The target is a Nudix hydrolase domain-containing protein from Actibacterium.

Target sequence: MTDRAAFAAIGALPERIEFEAAIVIARDSSDRILMQLRDDIPKIAAPGMWCLFGGGQEGQETLAQAAQREFWEETGVMLGPDELSPFARIATAARPDGVLYAYQSLRLLTPDAIKLGEGAGFAFLTASQIENLPVVRSSRLVIEHFFSQL

Starting minibinder sequence: MSRRLIEAIAELLLSDDELGIRDIEVDPDGSIELVTESGHRIRIEPDDDDDDDTVRAELYSPDGDDDPVVTGVVLEAAAAFFVEMFDRIVSRLR

Backbone model:
Amino acid sequence: MTDRAAFAAIGALPERIEFEAAIVIARDSSDRILMQLRDDIPKIAAPGMWCLFGGGQEGQETLAQAAQREFWEETGVMLGPDELSPFARIATAARPDGVLYAYQSLRLLTPDAIKLGEGAGFAFLTASQIENLPVVRSSRLVIEHFFSQL
Amino acid sequence: MSRRLIEAIAELLLSDDELGIRDIEVDPDGSIELVTESGHRIRIEPDDDDDDDTVRAELYSPDGDDDPVVTGVVLEAAAAFFVEMFDRIVSRLR
Repeated sequence: MTDRAAFAAIGALPERIEFEAAIVIARDSSDRILMQLRDDIPKIAAPGMWCLFGGGQEGQETLAQAAQREFWEETGVMLGPDELSPFARIATAARPDGVLYAYQSLRLLTPDAIKLGEGAGFAFLTASQIENLPVVRSSRLVIEHFFSQL
Repeated sequence: MSRRLIEAIAELLLSDDELGIRDIEVDPDGSIELVTESGHRIRIEPDDDDDDDTVRAELYSPDGDDDPVVTGVVLEAAAAFFVEMFDRIVSRLR
């Protein structure tokens, strides 16, 4: 059972939370972050921007189960429950009164481990490379916080 | 099908004035290597899992290091955004 207090808050959170989703910080052995390139198809939010993989809960899923399922669907990598560590939570502008819960993967990954299942692409990127790209704001702030803890 | 995507991405890279591509080589397997005026190398190759809609793209520094600075995979529909990423990285590293 994951207590939401285990996720350090980044900035102000909504007083009433109406939407919750999980995102995953995954990295290689050189601290490059796995980033998703969003499709430019009109039906998705933020086409052409980079973000962390993840998504919302389905049915009766916990946040950890949603993180595991969404990450597997999008990357082909099945992270075990002991490989997901609560890291941070942040408000998202994508949904009214929404909060994203970022896990970090304790398993290091490589490009060869990824089979792209959703999104238009991926890349493993350094902090300085990410700084210079169009990144979804919530993902950017989570990643900046992550690197501040190193 | 991957060959067609590789050629499309190469055309985008060649037309990007900021990258300044000065050389291109095509390997027997259809992979392509491009060299920028800054000396960076860009390699575009078939993705290993037989997905015809994706290619593997790598960026290498000018110093001859065998390890890529960036590795990723991209669909044809998003190729222009991937080329923009390389452009931004190469421009900052000059």

All structures and effects on binding described here are computed predictions, not laboratory measurements.

The first design makes R56Y+I89S in the starting binder, our initial template. R56, on strand 4, forms a salt bridge with target D112, and I89, on helix 2, rests against target Q129. Predicted binding after R56Y+I89S is greatly reduced. The binder cannot be placed reliably on the target. Tyrosine lacks the charge and serine the nonpolar bulk, so either could be responsible.

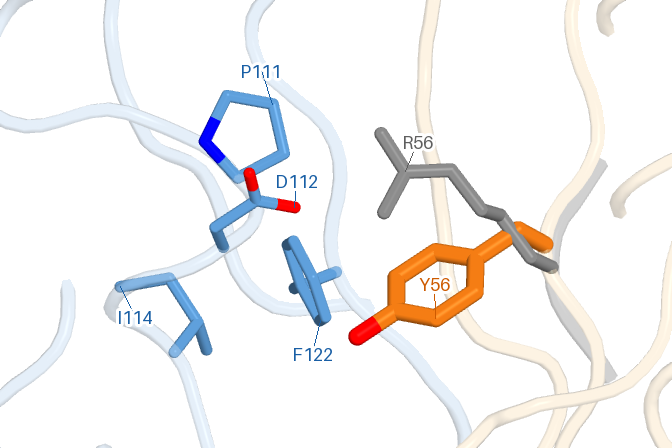
R56Y near target D112 and I114, with the old side chain gray, the new one orange and target residues blue. In every panel, a dashed line is a polar contact in that particular model; some don't hold up in repeat predictions, and the text doesn't count them.

Next comes L75F+R88D. L75, on strand 5, touches target A120 and pairs with its backbone, while R88, on helix 2, hydrogen-bonds to the backbone of target N132. In this variant, the binder's modelled hold is weaker. F75 keeps leucine's contacts, but D88 only grazes N132, perhaps because aspartate is short and cannot donate a hydrogen bond as arginine does.

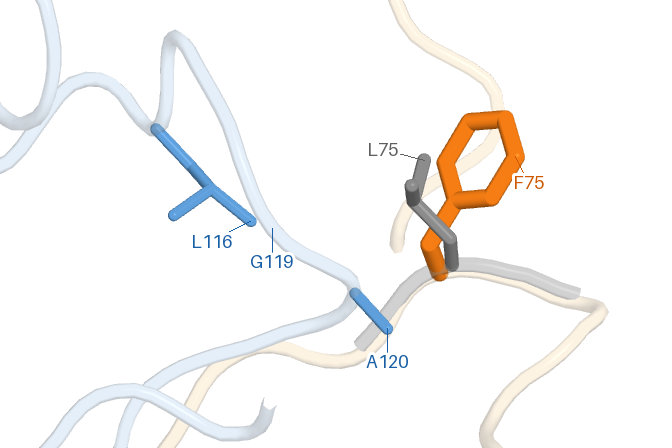
L75F beside target L116, G119 and A120.

V73W+F82W enlarges two side chains. V73, on strand 5, lies against target F122 and pairs with its backbone, and F82, on helix 2, meets target W50. The computed verdict is much worse binding. Both tryptophans find extra partners, W73 reaching target P111 and W82 target L37, A120 and G121. However, the binder shifts and loses its salt bridge to target D112, suggesting that the added bulk does not fit.

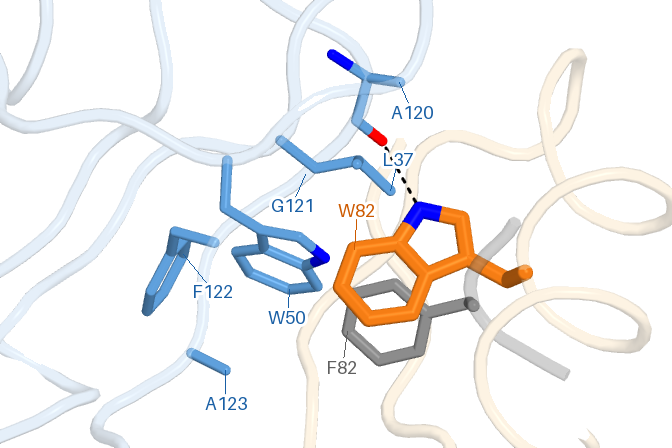
F82W among target L37, W50, A120 and G121.

In P68Y+R92D, the binder's loop residue P68 brushes target R32, and R92, on helix 2, touches and hydrogen-bonds to target N132. Binding after these mutations is predicted to fall. The backbone of Y68 gains a hydrogen bond to R32, but D92 makes no lasting contact. Losing the long side chain beside N132 may outweigh the gain.

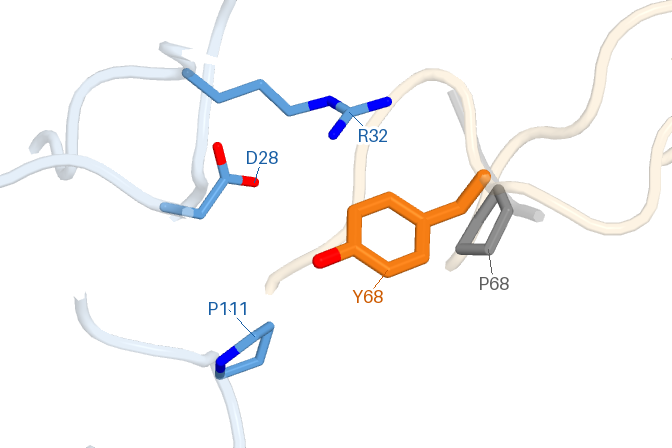
P68Y near target D28, R32 and P111.

D49N+L75R changes a binder loop residue that skims target K115, along with the leucine against target A120. The binder's predicted hold is stronger, and this design becomes the template. N49 has no stable contact, whereas R75 keeps the A120 interactions, lies along target L116 and hydrogen-bonds to the backbone of target G119. Arginine plausibly suits this loop by offering both a nonpolar stem and a hydrogen-bonding tip, though neither mutation is tested alone.

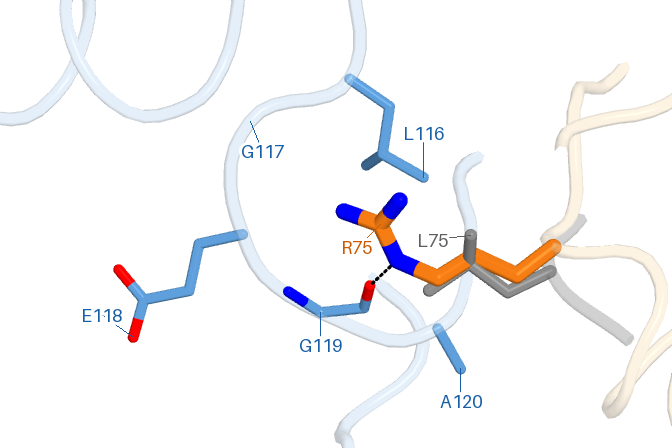
L75R along the target loop from L116 to A120.

The new template receives V70Q+F81M. V70, on strand 5, contacts target L125, and F81, on helix 2, contacts target L37. The modelled verdict is worsened binding. Q70 hydrogen-bonds to target Q129 and the backbone of target F124, and M81 touches target L37, D40 and G48. Meanwhile, binder T71 loses its backbone pairing with F124 and its contact with target P111. The new bonds may come at the expense of strand pairing.

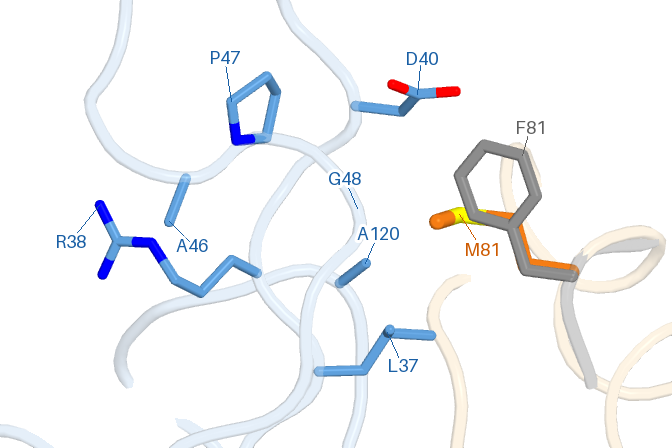
F81M near target L37, D40 and G48.

V70S+R88E again replaces the valine on target L125, together with an arginine now only lightly touching target N132, L133 and P134. Computed binding is reduced. S70 makes only glancing contacts, although E88 settles against N132 and L133, and binder residues 67 to 69 gain bonds to target R32. Lost nonpolar contact at 70 or the charge reversal at 88 could account for the decline.

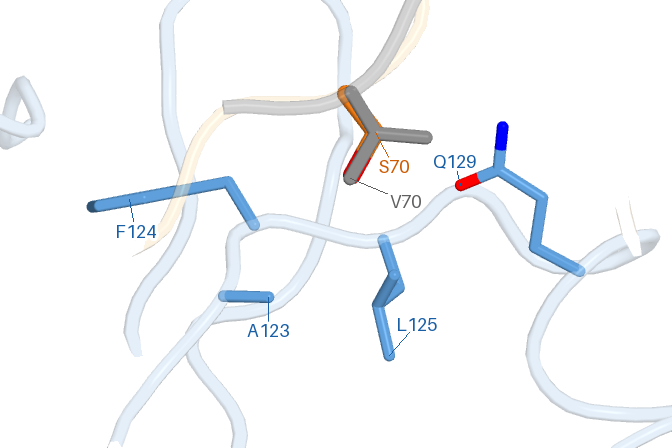
V70S beside target A123, F124, L125 and Q129.

V70K+R75W alters strand 5 twice, at the valine against target L125 and the arginine spanning target L116, G119 and A120. The binder's expected hold is far weaker, and no dependable binding arrangement emerges. Lysine brings a charge to a nonpolar contact, while tryptophan lacks arginine's flexible reach, so both are plausible causes.

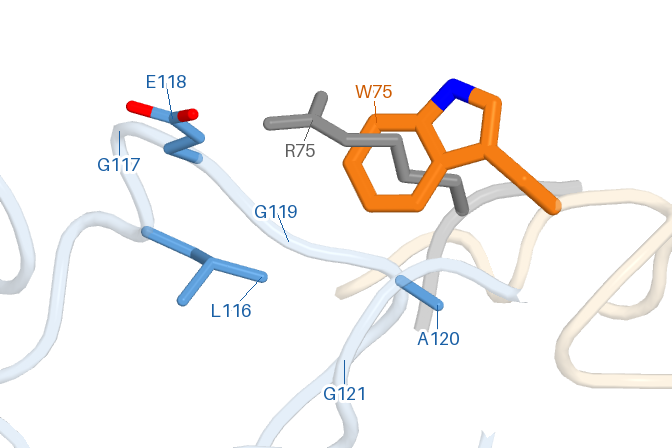
R75W beside target residues L116 to G121.

A8T+E84L changes one residue on each of binder helices 1 and 2, neither in consistent contact with the target. The verdict is that predicted binding holds about steady. The replacements make no lasting contact either, which probably explains the indifference. The template is retained.

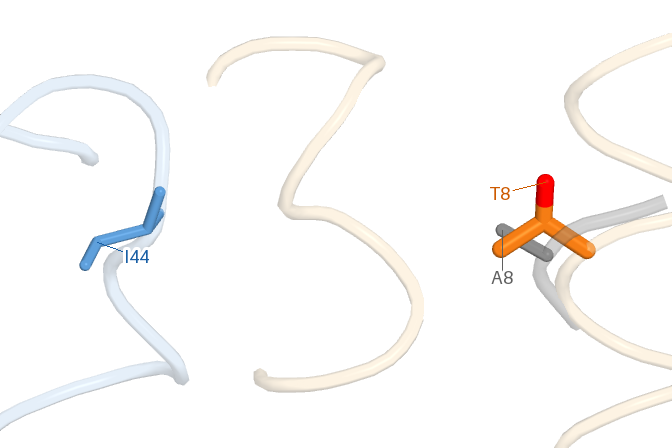
A8T with target I44.

V69E+T71I returns to strand 5. The backbone of V69 hydrogen-bonds to target Q129, while T71 touches target P111 and pairs with the backbone of target F124. Modelled binding is essentially unchanged, and the mutations are not kept. The backbone of E69 bonds to target R32 instead, and I71 preserves both of threonine's contacts, probably because the two share a branched shape suited to strands.

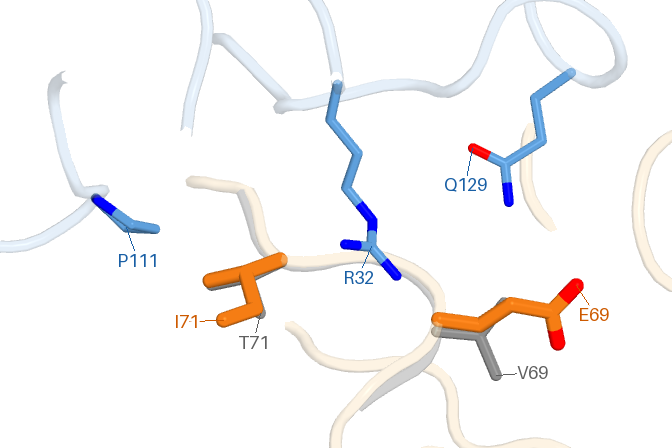
V69E+T71I near target R32, P111 and Q129.

F81L+R94Q replaces the binder's ring against target L37 and its terminal arginine, which has no regular target partner. The binder's computed hold is about the same, so the template stands. L81 still meets L37, and Q94 remains unengaged. An aromatic ring seems unnecessary at 81 when leucine supplies the nonpolar contact.

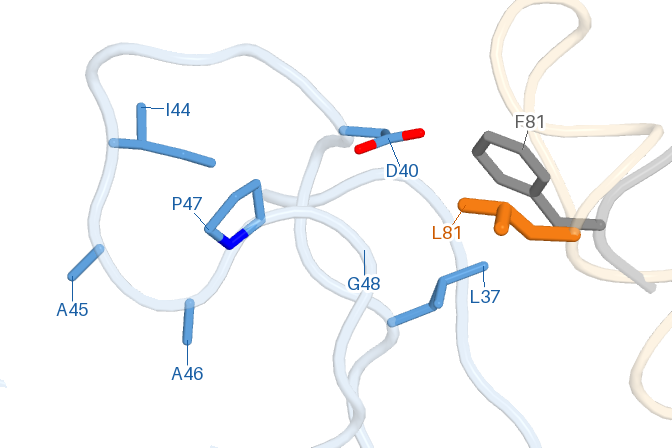
F81L near target L37, D40 and G48.

T71E+F81L combines that same replacement beside target L37 with a change to the threonine contacting target P111 and F124. The predicted verdict is worsened binding. E71 keeps those contacts and forms a salt bridge with target R32, but also approaches the negatively charged target D28. Since F81L was tolerated in the previous design, glutamate is the likelier cause, with repulsion perhaps outweighing the bridge.

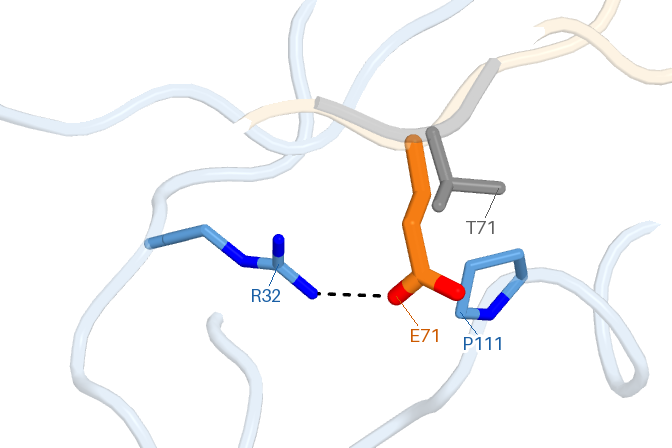
T71E beside target R32 and P111.

M85L+R92Y alters helix 2, where M85 nestles against target W50 and L133, and R92 leans on target N132. Expected binding is roughly unchanged, and neither mutation is carried forward. L85 keeps methionine's partners and adds target L125, while Y92 barely reaches N132. Leucine appears to fill this hydrophobic patch adequately.

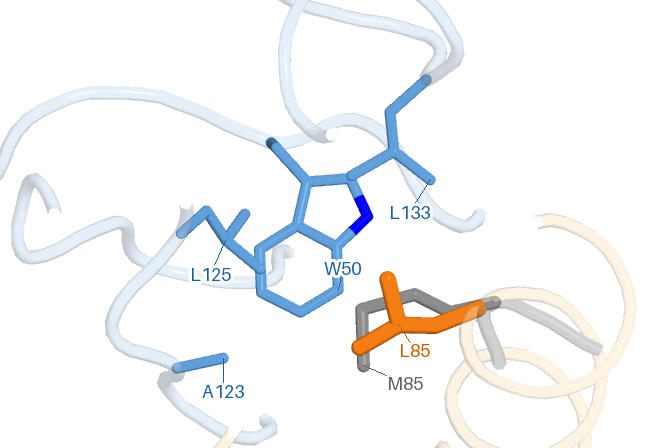
M85L among target W50, A123, L125 and L133.

In D50G+V90I, binder loop residue D50 has only a faint contact with target K115, and V90, on helix 2, has no persistent contact. The binder's modelled hold is stronger, making this the template. Neither new residue engages the target steadily, but neighboring N49 now lies against K115 and hydrogen-bonds to the backbone of target I114, while binder V70 leaves target L125. Glycine may let the loop bring N49 closer, though a contribution from I90 cannot be excluded.

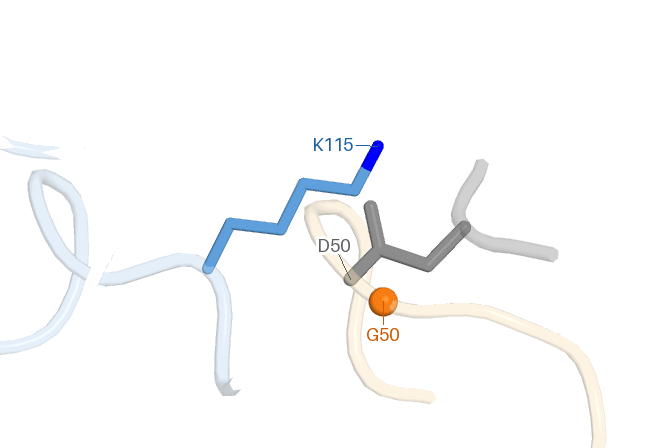
D50G near target K115.

R75Q+F81Q is made on this template. R75 touches target L116 and hydrogen-bonds to the backbones of target G117, G119 and A120, while F81 covers target L37, D40 and G48. The computed verdict is worse binding. Of arginine's partners, Q75 retains only A120, and Q81 keeps L37 and hydrogen-bonds to D40 but loses G48. Glutamine is probably too short at 75, too polar at 81, or both.

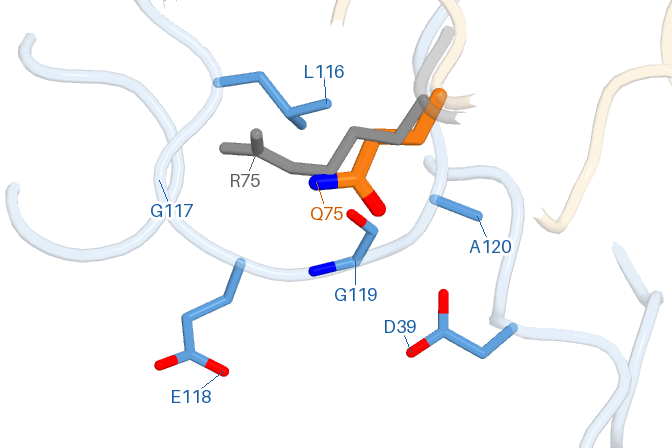
R75Q along the target loop from L116 to A120.

The best design overall carries D49N+D50G+L75R+V90I and is predicted to bind far better than the starting binder.

Final sequence: MSRRLIEAIAELLLSDDELGIRDIEVDPDGSIELVTESGHRIRIEPDDNGDDDTVRAELYSPDGDDDPVVTGVVREAAAAFFVEMFDRIISRLR

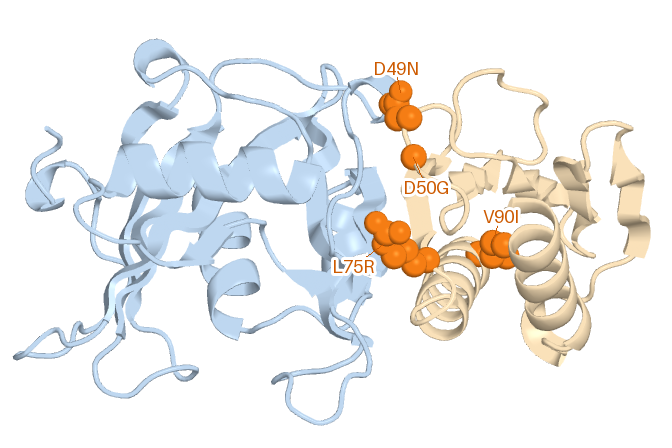
The final complex, with the target pale blue, the binder pale orange and the mutated side chains as orange spheres.

For this target, the predictions favor a binder strand whose positions 71, 73 and 75 pair with the backbones of target F124, F122 and A120. Threonine or isoleucine suits 71, compact valine suits 73, and arginine at 75 reaches along the target's L116 to G119 loop. Beside the strand, they favor hydrophobic binder residues on target L37, W50 and L133: phenylalanine or leucine at 81, phenylalanine at 82, and methionine or leucine at 85.

Around this core, the best model keeps binder R56 against target D112, R88 against target N132 and I89 against target Q129, with N49 and G50 in the loop near target K115. Because the mutations come in pairs, the cautions are provisional. The predictions argue against tryptophan at binder positions 73, 75 and 82, acidic residues at 71, 88 and 92, and polar replacements for V70, especially where a new contact costs existing strand pairing.